Q: The target is an ArsR/SmtB family transcription factor from Halobacteroidaceae: MDLNLNDELIELFAEFFKKVAEGNRLRILLAINQEAKSVSEIIDSTELSQPLVSFHLRVLREANIIQSQREGTFVYYSLVDSKLVDELLVMLKHLEYFESEDIKIDFDLPFCTERR

The starting minibinder is: GPRSRRIRALREKLAVILRSAPDDLSPAEARRRYLSFLDRMIAAVDSNPAEDEDDERAVDEKLTRILSVGNRALAEGMSLRDVLRRMHDAVAQ

Modelled complex:
């Protein structure tokens, strides 16, 4: 039970949602998930261009949602909190078309759920 | 703000893209061209350094909103030209 949300905390919470509330940015977070990924791996997984991926990665990193680590000539990205994607997926139950038993993360298909 | 060099560059690039936007594309061709146009938009913004952290944040927020407008319009089946027109209009807001 969280009884002490002040205006500053509410605004920080709203800003977090603004950072994740873009469809391709969400695809990038889902592609990273619980593993560190290079830019090449993210591009391959999402089928987005390098400039578009780089833009979204910058926004996410500056918001401290992802972090980067250099390994040789490659930069790898991972979630600052490894549970974030799992937590976001729990929120899918709030979508009108959601049916949790049928969810499969697949970047070649849009999320498709049967109505209940 | 509305006077940001980066916002001006984005608006001007979208106007150029809209004037040259092709018609009668298949959905796959429209998606490919859409992604190419996004690259040109981002390049136009990135060619202009941010004036400070507030400018960088404001432009990133506006670009995020414009991208969301375009992505949704394309997913709803609008023509590429109409998608780009909606994005161009969104820059002014």
């Amino acid at each position: 039970m969280d009884l002490n949300l002040n205006d500053e905390l509410i605004e920080l919470f709203a800003e977090f949602f603004k950072k994740v509330a873009e469809g391709n940015r969400l695809r990038i977070l889902l592609a990273i998930n619980q593993e560190a990924k290079s830019v090449s791996e993210i591009i391959d997984s999402t089928e987005l261009s390098q400039p578009l991926v780089s833009f979204h990665l910058r926004v996410l990193r500056e918001a401290n949602i992802i972090q980067s680590q250099r390994e040789g000539t490659f930069v790898y990205y991972s979630l600052v909190d490894s549970k974030l994607v799992d937590e976001l997926l729990v929120m899918l139950k709030h979508l009108e078309y959601f049916e949790s038993e049928d969810i499969k993360i697949d970047f070649d298909l849009p999320f498709c759920t049967e109505r209940r | 703000g509305p006077r940001s060099r980066r916002i001006r560059a984005l608006r001007e690039k979208l106007a150029v893209i809209l004037r040259s936007a092709p018609d009668d594309l298949s959905p796959a061709e429209a998606r490919r061209r859409y992604l190419s146009f996004l690259d040109r938009m981002i390049a136009a913004v990135d060619s202009n350094p941010a004036e400070d952290e507030d400018d960088e944040r404001a432009v990133d927020e506006k670009l995020t909103r414009i991208l969301s407008v375009g992505n949704r319009a394309l997913a709803e089946g609008m023509s590429l030209r109409d998608v780009l027109r909606r994005m161009h209009d969104a820059v002014a807001q």

A: All structures here, and every gain or loss in binding, are computed predictions that no measurement has confirmed.

Q: The first trial changes the binder's second helix with L35A, D39N and D46A. Leu35 grazes the target's Glu47, Leu48 and Leu52, Asp39 hydrogen-bonds to its Ser49 and rests against its Pro51, and Asp46 has no steady partner. What happens?

A: The variant is expected to be a much weaker binder than the start. It cannot be placed reliably on the target, so its contacts are unknown. Shrinking Leu35 and removing two negative charges could each contribute.

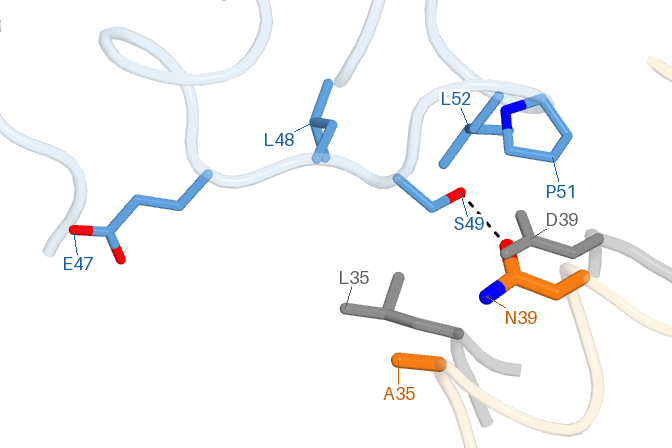
D39N and L35A near the target's Leu48, Ser49, Pro51 and Leu52, with old side chains gray, new ones orange and target residues blue. The close-ups each come from a single predicted structure, whose polar contacts are dashed; the discussion ignores those that don't recur across predictions.

Q: What about L67F with H88D? The binder's Leu67, on helix 3, lies against the target's Glu22 and Phe55, while His88 has no lasting contact.

A: The pair is expected to help greatly and becomes the running best. Phe67 meets the target's Leu52 and Phe55, a nonpolar patch that plausibly suits a broad aromatic ring, although the binder's Glu56 loses its salt bridge to the target's Arg58. Asp88 stays off the interface, making Phe67 the likelier cause, but the two are not tested separately.

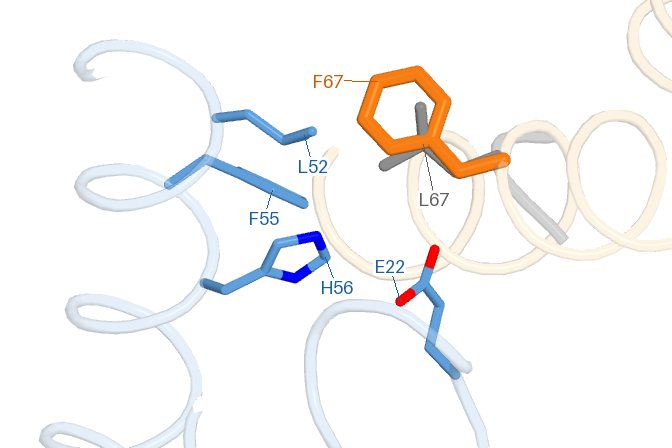
L67F beside the target's Glu22, Leu52 and Phe55.

Q: Next come R31H, I42L and L63I. The binder's Arg31 brushes the target's Thr46 and Glu47, Ile42 touches its Leu52 and Phe55, and Leu63 also meets Phe55.

A: This scores far below the running best, and no dependable binding arrangement emerges. Swapping leucine and isoleucine preserves size but moves a branch, which might spoil the fit around the target's Phe55. Losing Arg31 could also matter.

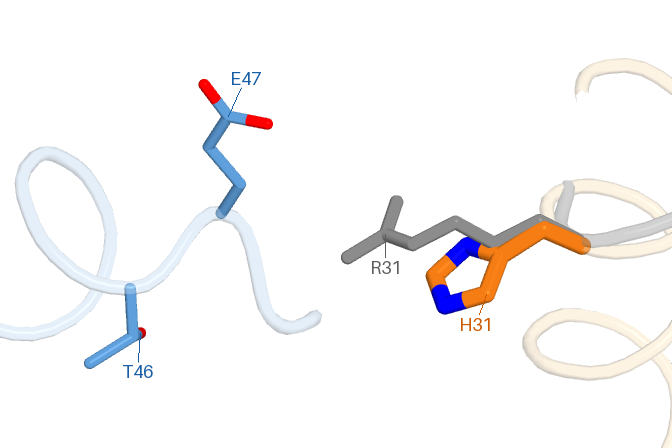
R31H near the target's Thr46 and Glu47, overlaid on the earlier design's pose.

Q: And R31Y, D60V and T64Y? Besides Arg31, these replace Asp60, which forms a salt bridge with the target's Arg58 and touches its Phe55 and Val59, and Thr64, which lies against the target's Glu22 and Arg25 and hydrogen-bonds to the latter.

A: Together they are expected to hurt badly, and the binder's position becomes uncertain. Valine cannot form the salt bridge, and tyrosine may be too bulky for the threonine's place.

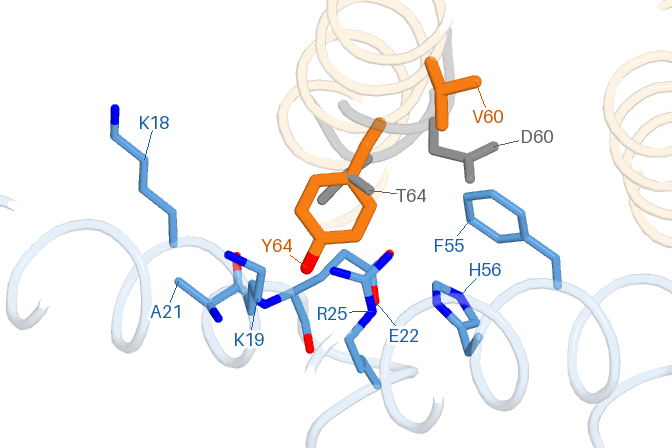
T64Y and D60V on the earlier design's pose, near the target's Glu22, Arg25 and Phe55.

Q: How do D60L and L63F fare? Both original residues touch the target's Phe55, and Asp60 also pairs with its Arg58.

A: A much weaker binder is expected, with no trustworthy model of the complex. Added nonpolar bulk may crowd that Phe55, and leucine offers the arginine no countercharge.

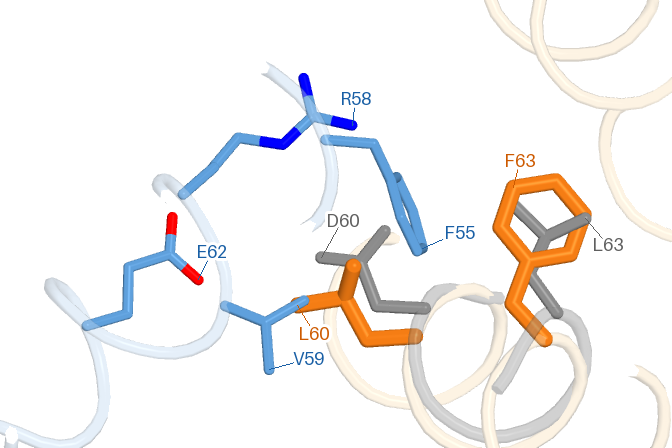
D60L and L63F with the target's Phe55, Arg58, Val59 and Glu62.

Q: Take R31K, L63M and N71D. Arg31 skims the target's Thr46 and Glu47, Leu63 leans on its Phe55, and Asn71 hydrogen-bonds to its Glu22.

A: The design scores well below the running best and finds no clear docking position. The changes look conservative, but Asp71 would replace a hydrogen-bond donor with a negative charge facing the target's glutamate, which is one possible explanation.

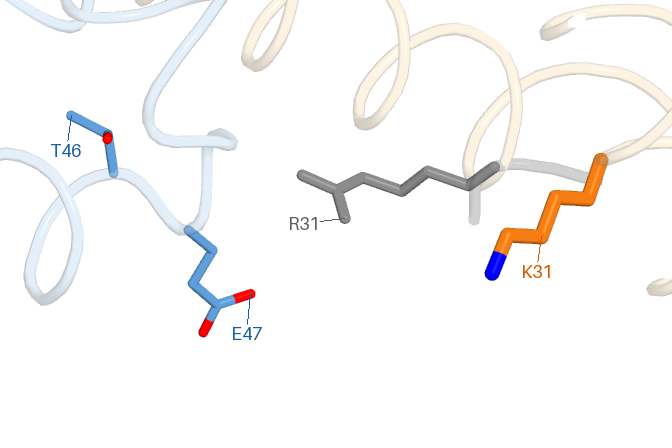
R31K near the target's Thr46 and Glu47, superimposed on the earlier design's pose.

Q: What of D39F, D60R and N71T? The original residues make polar links to the target's Ser49, Arg58 and Glu22, respectively.

A: They are expected to hurt severely, leaving the complex unresolved. Phe39 cannot keep the hydrogen bond, Arg60 would face another positive charge, and Thr71 may be too short to reach the glutamate.

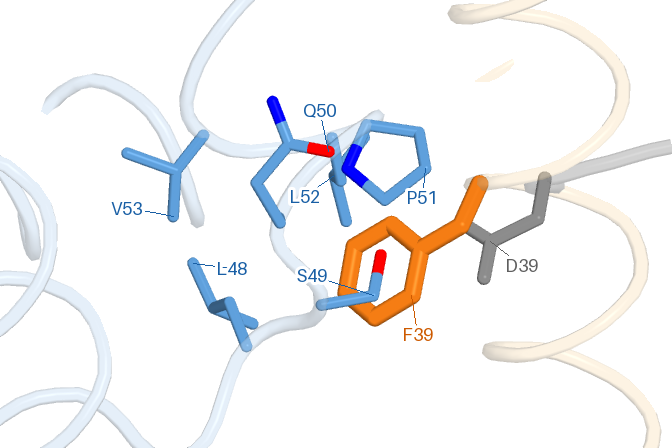
D39F on the earlier design's pose, beside the target's Ser49, Pro51 and Leu52.

Q: Now consider V16S, L35Y and E56Q. Val16 has no steady partner, Leu35 only grazes the target's Glu47, Leu48 and Leu52, and Glu56 sits near the like charge of its Glu62.

A: This is expected to be a stronger binder and becomes the running best, carrying L67F and H88D along. Tyr35 lies against the target's Asn24, Leu48 and Leu52 and hydrogen-bonds to Asn24. Gln56 rests on the target's Arg58, which also gains a salt bridge from the binder's Asp46, while Ser16 makes no lasting contact. Tyrosine's ring and hydroxyl seem suited to a mixed nonpolar and polar site, and glutamine removes a likely repulsion, but their shares are unknown.

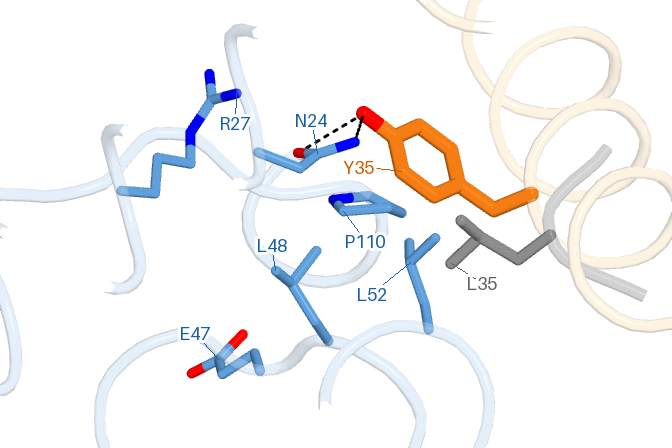
L35Y among the target's Asn24, Leu48 and Leu52.

Q: What follows from I42V and T64I? Ile42 touches the target's Leu52 and Phe55, and Thr64 meets its Glu22 and Arg25, hydrogen-bonding to the arginine.

A: The pair scores far below the running best. The binder shifts, bringing Val42 against the target's Pro51 and Phe55, and Ile64 against its Val59. Tyr35 loses the target's Asn24 and Leu48, and new contacts, including a salt bridge from Glu61 to the target's Lys18, apparently do not compensate. Thr64's hydroxyl and Ile42's extra carbon may help hold the alignment.

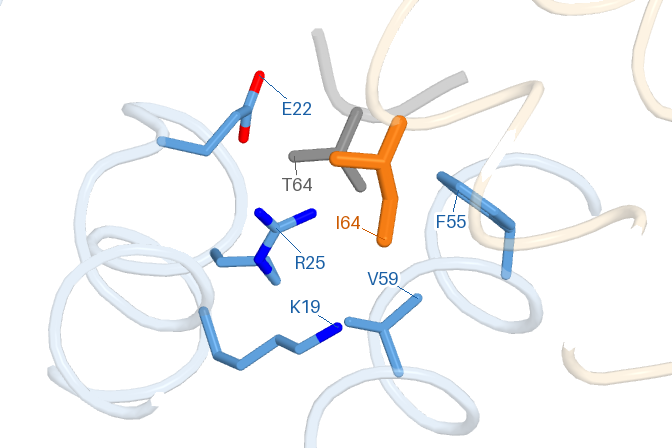
T64I with the target's Glu22, Arg25, Phe55 and Val59.

Q: How about R32L, D39Y and I42L? Arg32 has no regular partner, Asp39 meets the target's Ser49 and Pro51, and Ile42 contacts its Leu52 and Phe55.

A: Expect a far weaker binder, whose placement is too uncertain to read contacts from. Tyrosine may not fit where the small aspartate made its hydrogen bond. I42L also featured in an earlier large loss, but never appears alone.

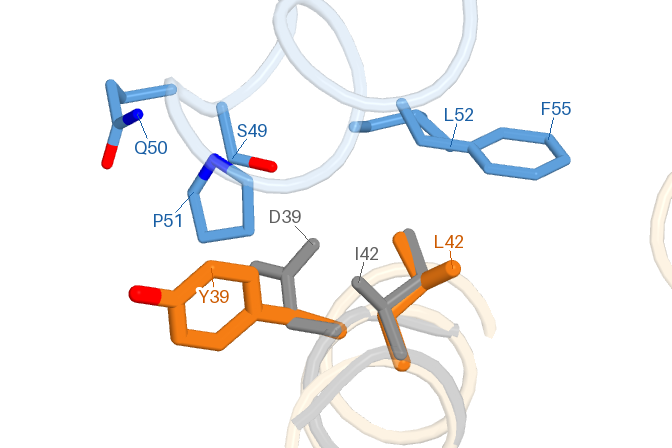
D39Y and I42L overlaid on the earlier design's pose, near the target's Ser49, Pro51, Leu52 and Phe55.

Q: Another trial combines Y35N, Q56D and E61W. Tyr35 engages the target's Asn24, Leu48 and Leu52, Gln56 lies on its Arg58, and Glu61 forms a salt bridge with its Lys19 while sitting near its Glu15.

A: These are expected to hurt a great deal. Asn35 has no steady contact, Asp56 puts negative charge back near the target's Glu62, and Trp61 touches its Lys18 in place of the salt bridge. Phe67 gains the target's Glu22, but Asp60 slips off its Phe55 and Thr64 loses packing against its Arg25. Lost contact and renewed repulsion probably both count.

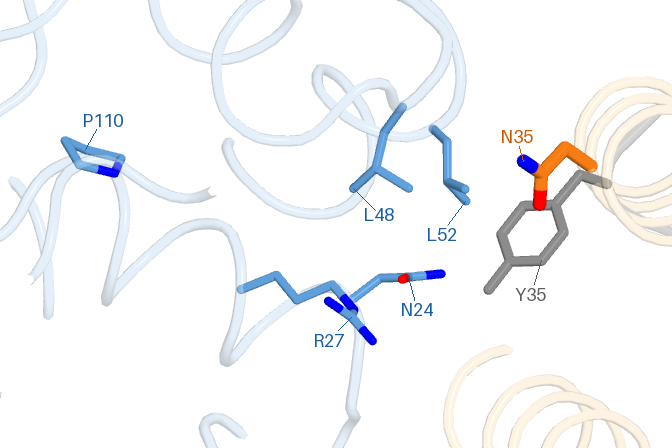
Y35N near the target's Asn24, Leu48 and Leu52.

Q: And R32N with F67L? Arg32 has no steady contact, while Phe67 covers the target's Leu52 and Phe55.

A: This scores below the running best. Asn32 also lacks a partner, and Leu67 returns to the target's Glu22 and Phe55. Elsewhere, Tyr35, Ile42 and Asp46 lose their links to the target's Leu48, Phe55 and Arg58, respectively. That supports the idea that the ring at 67 helps seat helix 2 as well, though R32N may contribute.

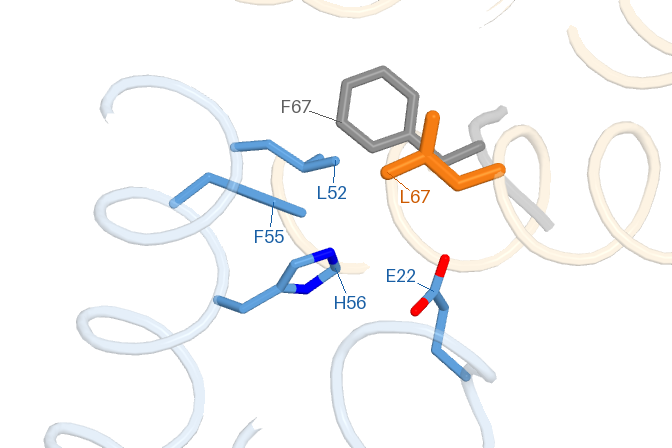
F67L beside the target's Glu22, Leu52 and Phe55.

Q: What do R31V, Q56N and E61R do? Arg31 now touches the target's Pro110 and sits near its positive Arg27, Gln56 rests on its Arg58, and Glu61 pairs with its Lys19.

A: The result is expected to be a much weaker binder, with no reliable position on the target. Arg61 would turn attraction to the lysine into repulsion, and the shorter Val31 and Asn56 may fall short of their partners.

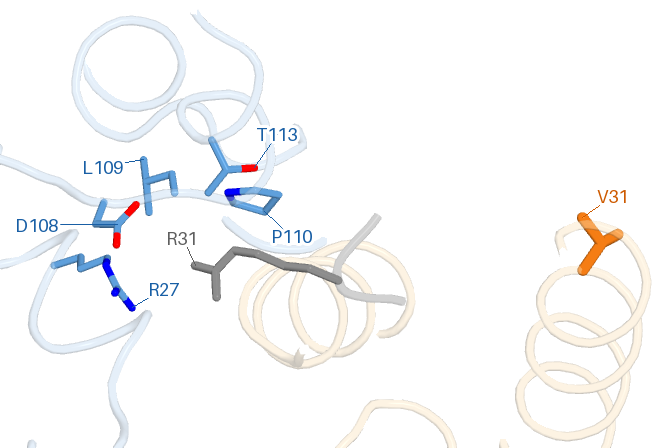
R31V on the earlier design's pose, near the target's Arg27 and Pro110.

Q: Suppose Y35Q accompanies F67L. Both original rings touch the target's Leu52, with Tyr35 also reaching its Asn24 and Leu48, and Phe67 its Phe55.

A: That scores far below the running best. Gln35 touches and hydrogen-bonds to the target's Ser49 instead, Leu67 keeps only its Phe55, and Asp46 loses the salt bridge to its Arg58. The drop exceeds that of the other F67L trial, suggesting that a hydrogen bond cannot replace the tyrosine's ring.

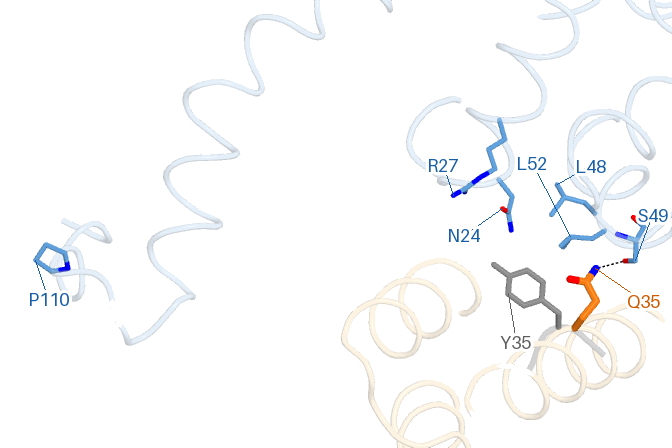
Y35Q with the target's Asn24, Leu48, Ser49 and Leu52.

Q: What about R31H and D46A? Arg31 lies against the target's Pro110, near its Arg27, and Asp46 forms a salt bridge with its Arg58.

A: They are expected to hurt heavily. The binder sits differently on the target, with His31 lacking a steady partner and Ala46 touching the target's Pro51. The original residues, far apart along helix 2, may help fix its orientation.

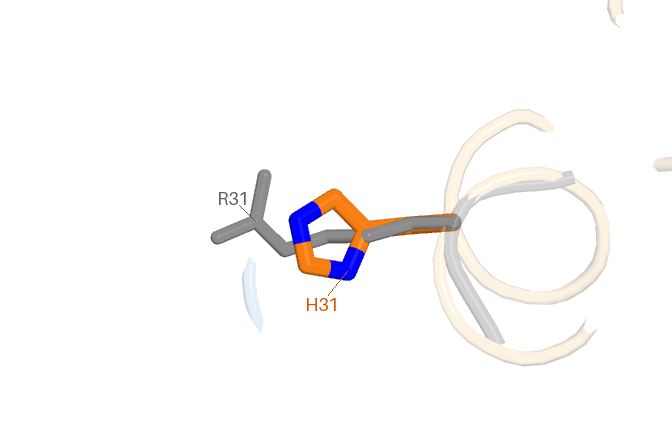
R31H with the old binder overlaid on the new pose and no target residue close enough to draw.

Q: How do I42A, Q56E and N71L compare? Ile42 contacts the target's Leu52 and Phe55, Gln56 its Arg58, and Asn71 hydrogen-bonds to its Glu22.

A: This variant scores far below the running best, and its binding geometry is uncertain. Alanine would leave a gap over the nonpolar patch, Glu56 restores a charge near the target's Glu62, and leucine cannot make the hydrogen bond.

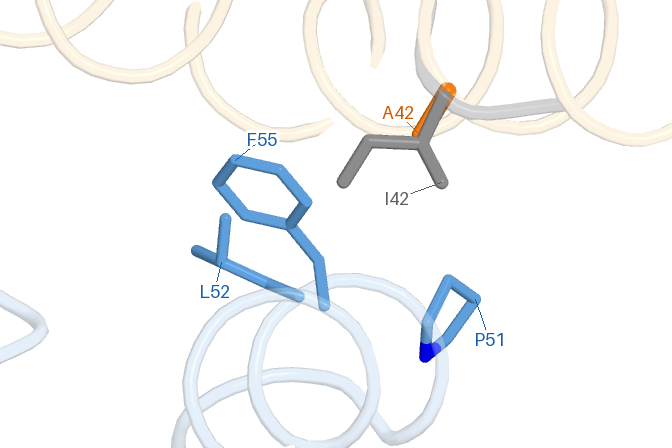
I42A superimposed on the earlier design's pose, near the target's Pro51, Leu52 and Phe55.

Q: Which design is best overall?

A: The one carrying V16S, L35Y, E56Q, L67F and H88D. It is expected to be a much stronger binder than the start, and its interface is modelled with confidence.

Its sequence is: GPRSRRIRALREKLASILRSAPDDLSPAEARRRYYSFLDRMIAAVDSNPAEDEDDQRAVDEKLTRIFSVGNRALAEGMSLRDVLRRMDDAVAQ

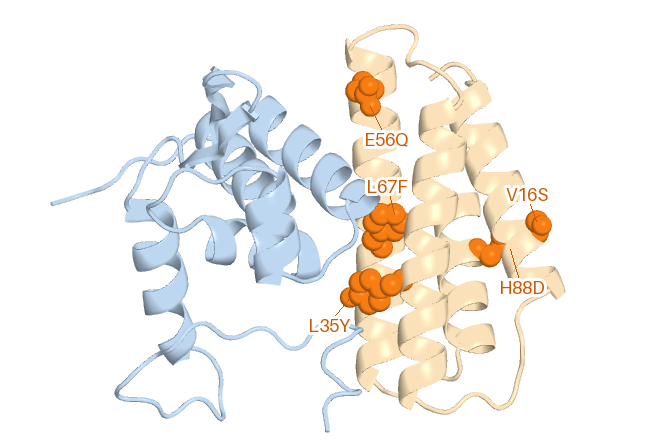
The whole final complex, with the target pale blue, the binder pale orange and side chains that differ from the start as orange spheres.

Q: What does this target want from a binder?

A: The predictions favor covering the target's Leu52 and Phe55 with nonpolar side chains from helices 2 and 3: Leu38, Ile42, Leu63 and the rings of Tyr35 and Phe67, with Tyr35 also hydrogen-bonding to the target's Asn24.

Around that patch, they favor matched polar partners. The binder's Asp46 and Asp60 pair with the target's Arg58, and Glu61 with its Lys19. Asp39, Thr64 and Asn71 hydrogen-bond to its Ser49, Arg25 and Glu22, respectively. Neutral Gln56 suits the spot between the target's Arg58 and Glu62, and Arg31 reaches its Pro110.

They disfavor removing either ring, reshaping positions 42 and 63, replacing the polar partners with nonpolar residues, and putting negative charge at 56 or 71 or positive charge at 60 or 61. Every trial combines changes, so each preference is an inference about the individual position.